# Minibinder mutants against a Pseudoalteromonas peptidoglycan recognition protein

The starting design is a 94-residue minibinder set against a peptidoglycan recognition protein family protein from Pseudoalteromonas, possibly a single domain of it. Every structure and binding verdict here comes from computation, not experiment.

Target: MTTVTNGIIVDKRITAKRYNSIEHGNINNVTSIVLHRTAGSSATSSLNGYAAGQKTGAHFLIANDGTIYQTVSLEKLCWHVGMLVSYILGVPTKNHVSLKN

Starting design: GRRPVIIGIDVEDPPAADDDGRVYDQILPVRRPRPDDDDRPPRVRAEYSTDADIDVEVEIVSADPDGTITLRLRIRLLGDPPGDDPVVIRFTPV

Modelled complex:
Amino acid sequence: MTTVTNGIIVDKRITAKRYNSIEHGNINNVTSIVLHRTAGSSATSSLNGYAAGQKTGAHFLIANDGTIYQTVSLEKLCWHVGMLVSYILGVPTKNHVSLKN
Amino acid sequence: GRRPVIIGIDVEDPPAADDDGRVYDQILPVRRPRPDDDDRPPRVRAEYSTDADIDVEVEIVSADPDGTITLRLRIRLLGDPPGDDPVVIRFTPV
């Protein structure tokens, strides 16, 4: 069973570890999800960077052992893939799914 | 210019780097722009690319009248690190 409270997912598969340094304002609209492979860092390395005051980050970190961390509230902005996202959002999509009633 | 409003997901390679891929089955309650629809649940379409080093299967599990969308993502990592590109899943009303 999955619920969301104040933008934090309550689910036994998700470990909440919020970091203030990577939250950069409020959002009330989401237009996209961006999946990005990390550059060879471990989950521990990424989380230590957030704890040390790193400004860039993601809402979720899927660690190499399968652990899913939520590091930012779904109600907050995150500086994730910056200029690359501008490029990606301009590229045509190849696949789609729709909600089926 | 304007910044897109995104949910970012970082995905680390699994420890068995010689595997052809690994699947992560994840449900994400994603908030969408609040629809001004009358009393019908919002309908949405998710558009995405899978020709990067990340293959994803997207399922829209539910959409609530308040604009909350629950997704299931099955994420498969392809190819060896480094050399990955981001995958973008875009939501549009239908």
């Amino acid at each position: 069973m999955t619920t969301v409270t104040n933008g934090i997912i309550v689910d036994k598969r998700i470990t909440a570890k919020r970091y203030n340094s990577i939250e950069h304002g409020n959002i009330n609209n989401v237009t996209s999800i961006v999946l990005h492979r990390t550059a060879g860092s471990s989950a521990t390395s990424s989380l230590n960077g957030y704890a040390a005051g790193q400004k860039t980050g993601a809402h979720f970190l899927i660690a190499n052992d399968g652990t899913i961390y939520q590091t930012v509230s779904l109600e907050k902005l995150c500086w994730h893939v910056g200029m690359l996202v501008s490029y990606i959002l301009g590229v045509p999509t190849k696949n789609h799914v729709s909600l089926k009633n | 210019g304007r910044r897109p409003v995104i949910i970012g997901i970082d995905v680390e390679d699994p420890p068995a780097a010689d595997d052809d891929g690994r699947v992560y089955d994840q449900i994400l309650p994603v908030r969408r722009p609040r629809p001004d629809d009358d009393d019908r649940p919002p309908r949405v379409r998710a558009e995405y690319s899978t020709d990067a080093d990340i293959d994803v299967e997207v399922e829209i599990v539910s959409a609530d009248p308040d604009g909350t969308i629950t997704l299931r993502l099955r994420i498969r990592l392809l190819g060896d690190p480094p050399g990955d590109d981001p995958v973008v899943i875009r939501f549009t009303p239908v």

The binder's first strand, Val5 to Val11, pairs with target Thr31 to Thr38 on one side and His59 to Ile62 on the other. Its sixth strand also pairs with target Thr31, Ile33 and Leu35. Its second strand covers target Phe60, Ile62 and Ile68, while its loops surround target Arg37. Each mutant is compared with the parent, the best design so far.

## 1. I7L/T50E

I7L/T50E is predicted to be tolerated, but does not replace the parent. Binder Leu7 keeps the strand pairing and trades target Leu74 for Ile33, suggesting that this hydrophobic site accepts either isomer. Binder position 50 makes no lasting contact before or after.

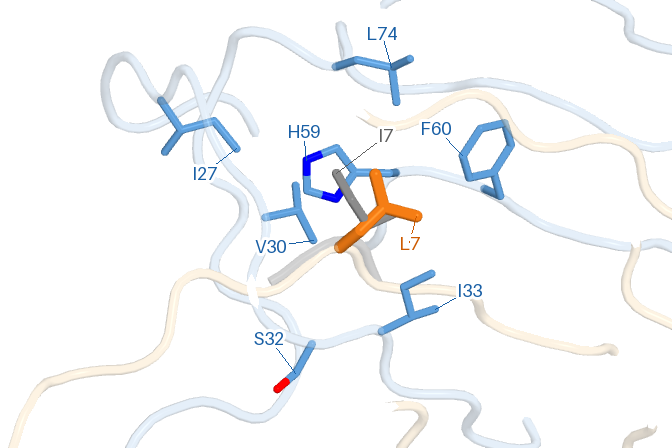
I7L near target Val30, Ile33 and Phe60, with the old side chain gray, the new one orange and target residues blue. Throughout, dashed lines are the polar contacts of just the one model drawn; the discussion ignores those that don't recur across predictions.

## 2. I6V/D10L/D25E/L28W

Predicted binding is much weaker for I6V/D10L/D25E/L28W, and the complex cannot be placed reliably. Leucine cannot reproduce binder Asp10's hydrogen bonds to target His36 and His80, and tryptophan may crowd target Ile33 and Phe60. Neither possibility is tested alone.

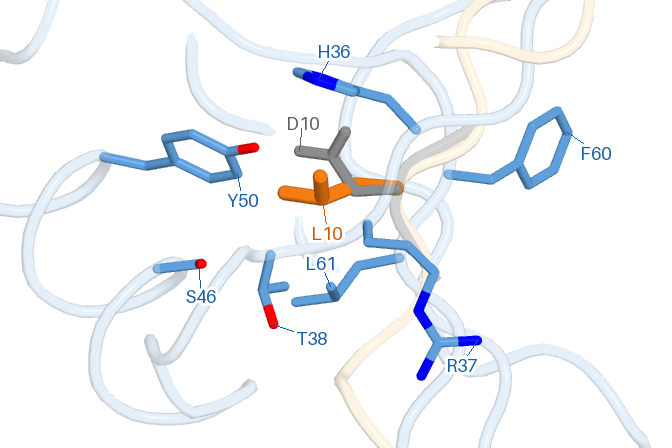
D10L near target His36, Thr38 and Phe60.

## 3. V5I/I7A/D13N/R90E

V5I/I7A/D13N/R90E is predicted to be severely damaging. Binder Ile5 keeps valine's contacts, but Ala7 no longer reaches target His59, Phe60 or Leu74, probably leaving a cavity. Binder Asn13 replaces the salt bridge to target Arg37 with a hydrogen bond, and Glu90 loses the bond to the backbone of target Ile88. Any of these losses could contribute.

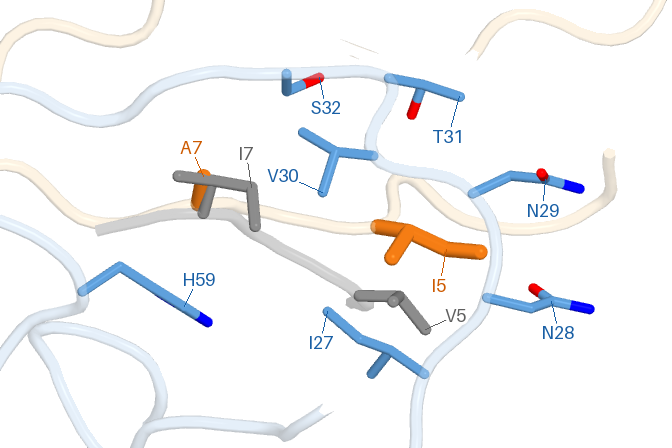
V5I and I7A near target Ile27, Val30 and His59.

## 4. R32L/V44E

With R32L/V44E, predicted affinity is lower. Both positions only graze the target in the parent, yet the pose shifts, separating binder Tyr24 from target Ile62 and binder Leu28 from target Phe60. The local contacts do not explain the shift.

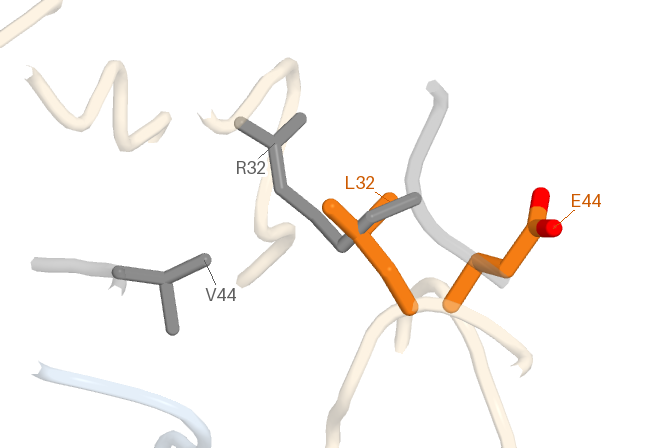
R32L and V44E, with the old binder laid onto the new pose and no target residue near enough to draw.

## 5. R31Y/A46D/S49A/V88L

The predicted effect of R31Y/A46D/S49A/V88L is strongly negative, and no dependable binding arrangement emerges. In the parent, binder Arg31 pairs through its backbone with target Val30, and binder Val88 rests against target Ile88. The other changed positions make little or no contact, and the cause remains unresolved.

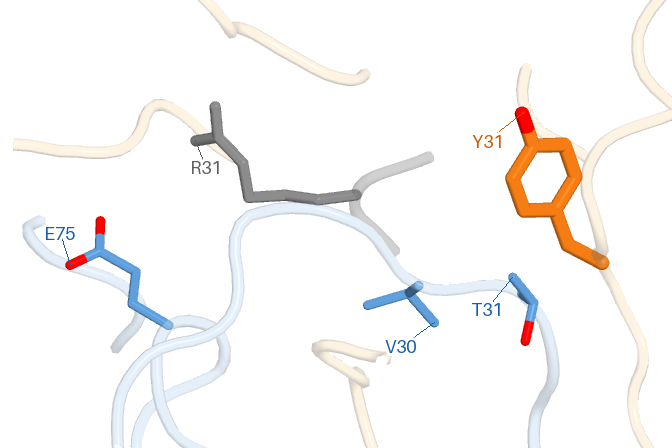
R31Y laid onto the parent's pose, near target Val30, Thr31 and Glu75.

## 6. I7L/F91L

I7L/F91L leaves predicted binding essentially unchanged, so the parent stays. Binder Leu7 again lies against target Ile33, His59 and Phe60. Binder Leu91 gives up phenylalanine's packing along target Thr31 to Ile33 but keeps its backbone bond, suggesting that the ring is dispensable here.

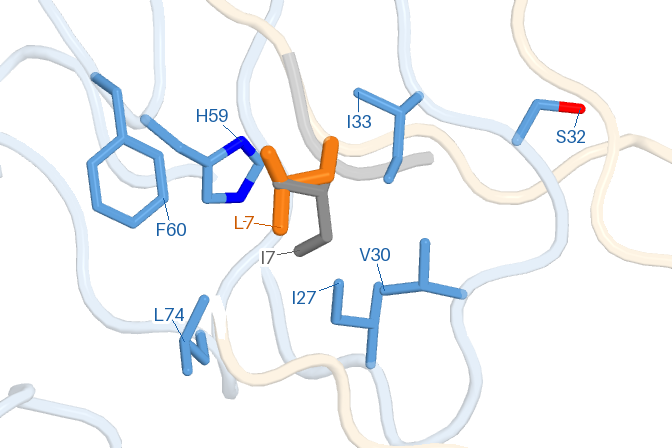
I7L beside target Ile33, His59 and Phe60.

## 7. L28K/I89L

Predicted binding is sharply reduced by L28K/I89L, leaving the binder's placement uncertain. Both original residues touch target Ile33, and binder Leu28 also meets target Phe60. A charged lysine plausibly suits this nonpolar patch poorly, although I89L may share the cost.

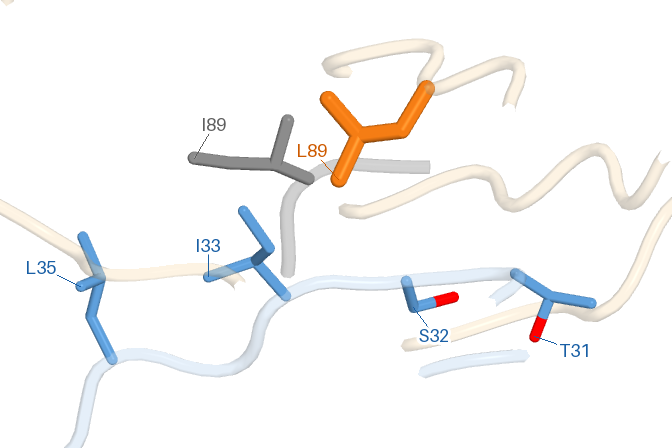
I89L laid onto the parent's pose, beside target Ile33 and Leu35.

## 8. Y48L/D51Y

Y48L/D51Y is predicted to be damaging. Binder Tyr48 pairs with the backbone of target Lys94 and leans on His96, whereas leucine maintains neither contact. Binder position 51 stays off the interface, making the lost tyrosine the likelier explanation.

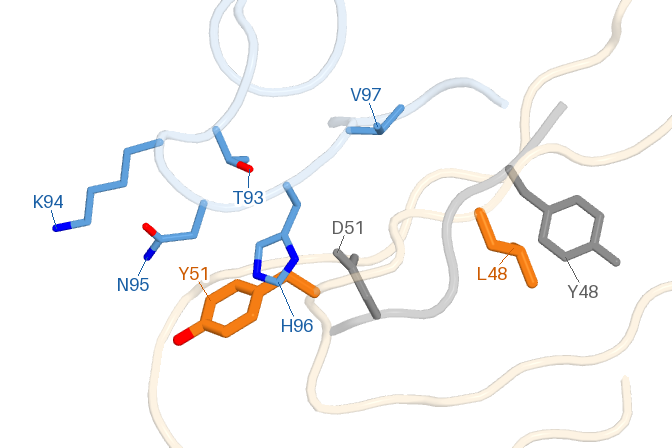
Y48L and D51Y with target Lys94, Asn95 and His96.

## 9. R3E/E12A/V56A/R90Q

Predicted affinity is far lower with R3E/E12A/V56A/R90Q. Binder Ala12 loses glutamate's hydrogen bonds to the backbone of target Ala43 and Asn64, and binder Gln90 loses the one to target Ile88. The other changed positions have little or no contact, so these missing polar anchors may account for the result.

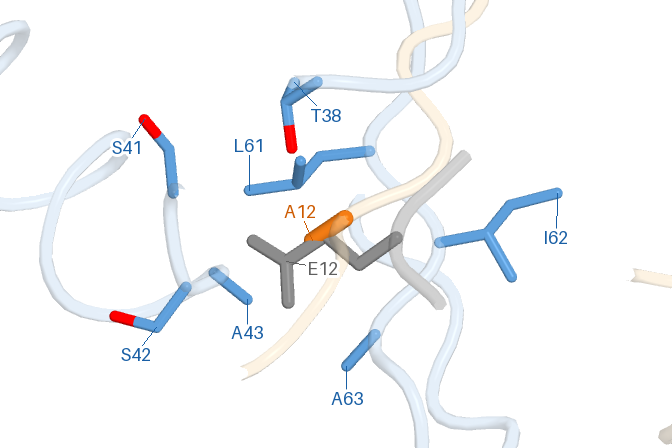
E12A near target Ser42, Ala43 and Ile62.

## 10. D10M/I54Q

D10M/I54Q gives weaker predicted binding. Binder Met10 preserves the strand pairing but lacks aspartate's hydrogen bonds to target His36 and His80. The more polar Gln54 in the binder abandons isoleucine's contacts with target Leu35, His36 and Arg37. Either loss could be responsible.

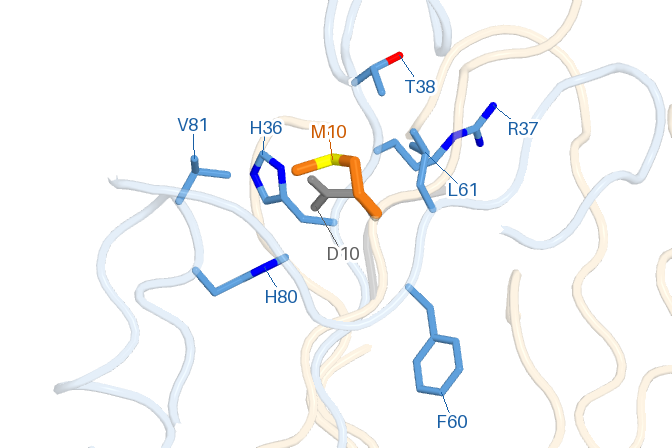
D10M near target His36, Thr38 and His80.

## 11. V5I/Q26L

V5I/Q26L is predicted to be advantageous and becomes the parent. Binder Ile5 touches the same target residues as valine, including Ile27 and Val30. Binder Leu26 keeps target Ile68 and adds Phe60, a hydrophobic pair that should suit leucine better than glutamine. This points toward Q26L, although neither change is isolated.

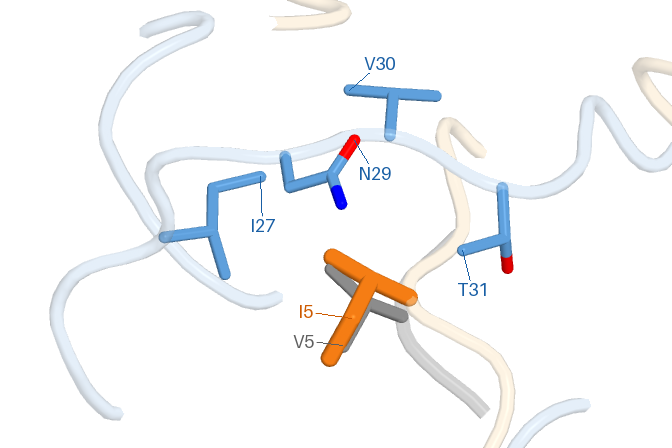
V5I beside target Ile27, Asn29 and Val30.

## 12. I7L/G8P/R34P/P82A

Predicted binding is improved by I7L/G8P/R34P/P82A, and all four changes carry forward. Binder Pro8 loses glycine's backbone bond to target Phe60, but its ring now meets target Ala58, Cys78 and His80. Binder Leu7 keeps the parent's contacts, while positions 34 and 82 stay off the interface. Proline filling space beside the first strand is a plausible source of the gain, though it is not tested separately.

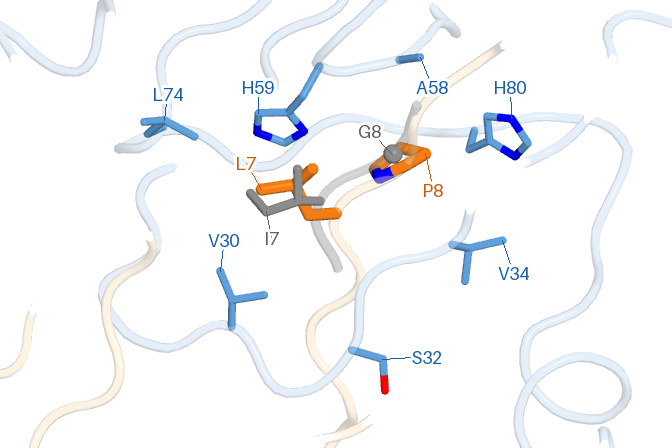
I7L and G8P near target Val30, Ala58, His59 and His80.

## 13. V11L/R32T

The predicted effect of V11L/R32T is negative. In this parent, binder Arg32 hydrogen-bonds to target Asn29 and the backbone of Val30, which the shorter threonine hardly reaches. Binder Leu11 keeps its pairing and adds contact with target Arg37, so the arginine's bonds are the more evident loss.

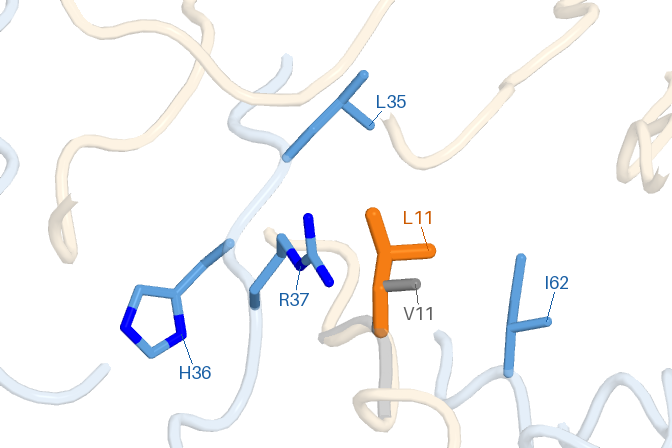
V11L near target His36, Arg37 and Ile62.

## 14. L28I/T50E

Predicted affinity is lower for L28I/T50E. Binder Ile28 retains target Phe60 but exchanges Ile33 for target Ile9, while binder position 50 loses only a glancing contact with target Asn95. Since T50E is tolerated in mutant 1, albeit on another parent, the altered branching at position 28 seems the likelier cause.

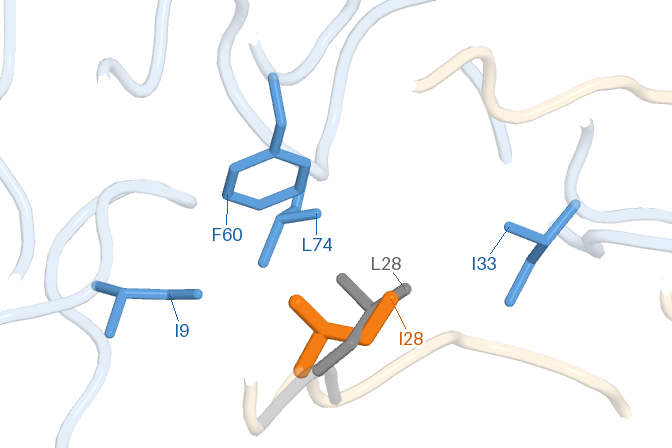
L28I among target Ile9, Ile33 and Phe60.

## 15. D53E/E59L

D53E/E59L makes predicted binding much weaker. Binder Glu53 keeps its backbone bond to target Arg37 but no longer nestles against it, and binder Leu59 only brushes target Val97. These small differences do not explain so large a drop.

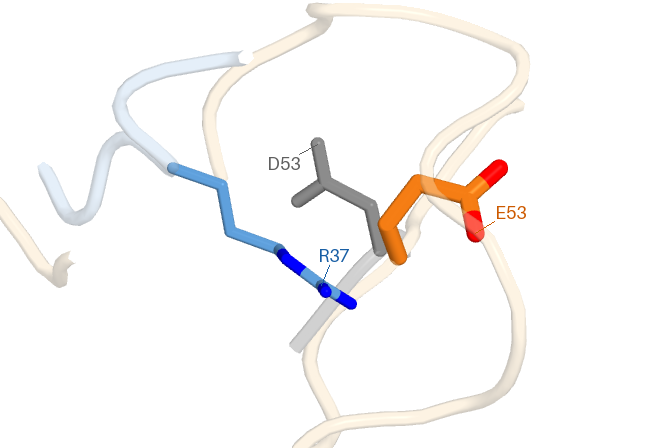
D53E beside target Arg37.

## 16. Y48V/P86A

Predicted binding is reduced with Y48V/P86A. Binder Val48 loses tyrosine's pairing with target Lys94 and Asn95 and its contact with Val97, echoing mutant 8. Binder Pro86 sits among target Val34, His36, Met83 and Tyr87, whereas alanine makes only faint contact. Both smaller residues may leave useful surface uncovered.

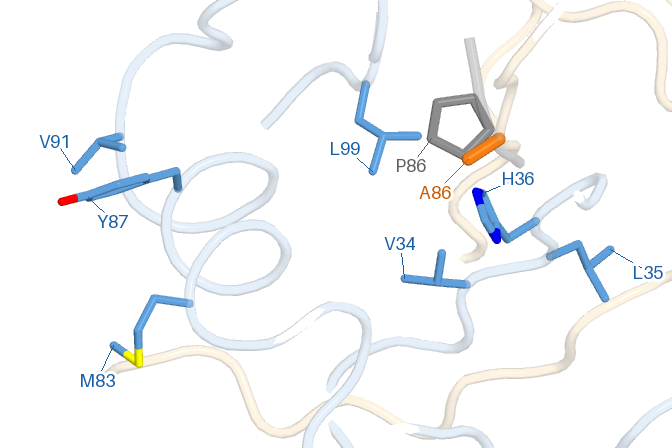
P86A near target Val34, His36, Met83 and Tyr87.

## 17. P4V/D13E/P86F/I89L

P4V/D13E/P86F/I89L is predicted to be damaging. Binder Glu13 keeps the salt bridge to target Arg37 but loses the bonds to Gly40 and Asn64, suggesting that length matters as well as charge. Binder Phe86 exchanges target Val34, Met83 and Tyr87 for Val81 and Val85, and binder Val4 moves from target Leu89 to Val91. Binder Leu89 preserves isoleucine's contacts. The cost cannot be assigned to one change.

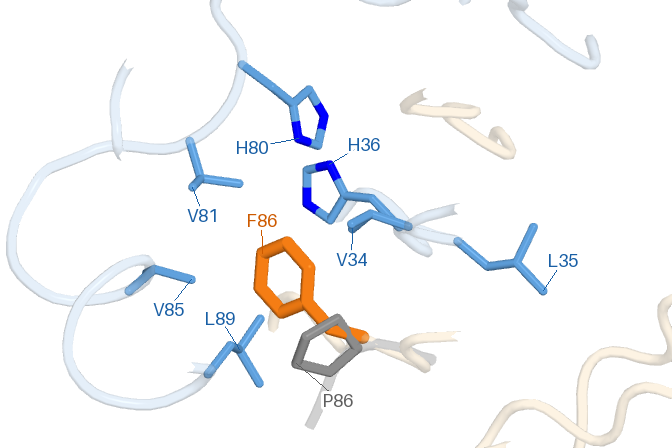
P86F near target His36, Val81 and Val85.

## The resulting design and what the target wants

The best design is mutant 12, which carries V5I/I7L/G8P/Q26L/R34P/P82A and has much stronger predicted binding than the start.

Final design: GRRPIILPIDVEDPPAADDDGRVYDLILPVRRPPPDDDDRPPRVRAEYSTDADIDVEVEIVSADPDGTITLRLRIRLLGDPAGDDPVVIRFTPV

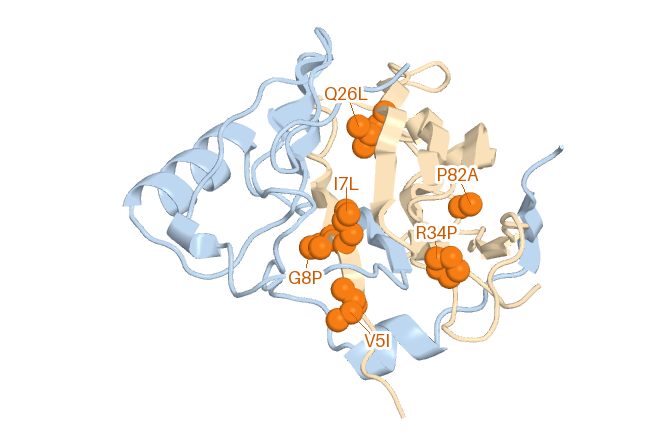
The final complex, with the target pale blue, the binder pale orange and side chains that differ from the start as orange spheres.

The predictions favor a binder that pairs its strands with the target's and covers the adjoining hydrophobic surface. Binder positions 5, 7 and 9 carry large aliphatic side chains, with either isoleucine or leucine at 7. The best design also places Pro8 against target Ala58, Cys78 and His80, and leucines at 26 and 28 against target Phe60. Binder Tyr48, Ile54 and Pro86 appear worth keeping for their packing, while position 91 accepts leucine.

Around this core, the predictions favor polar side chains of suitable reach: binder Asp10 toward target His80, Glu12 toward the target backbone at Ala43 and Asn64, Asp13 and Asp53 beside target Arg37, and binder Arg32 and Arg90 toward target backbone groups. They disfavor mutants that remove these anchors, shrink binder positions 7 or 48, or replace binder Leu28 or Pro86. Because every mutant combines changes, each single-position preference remains an inference.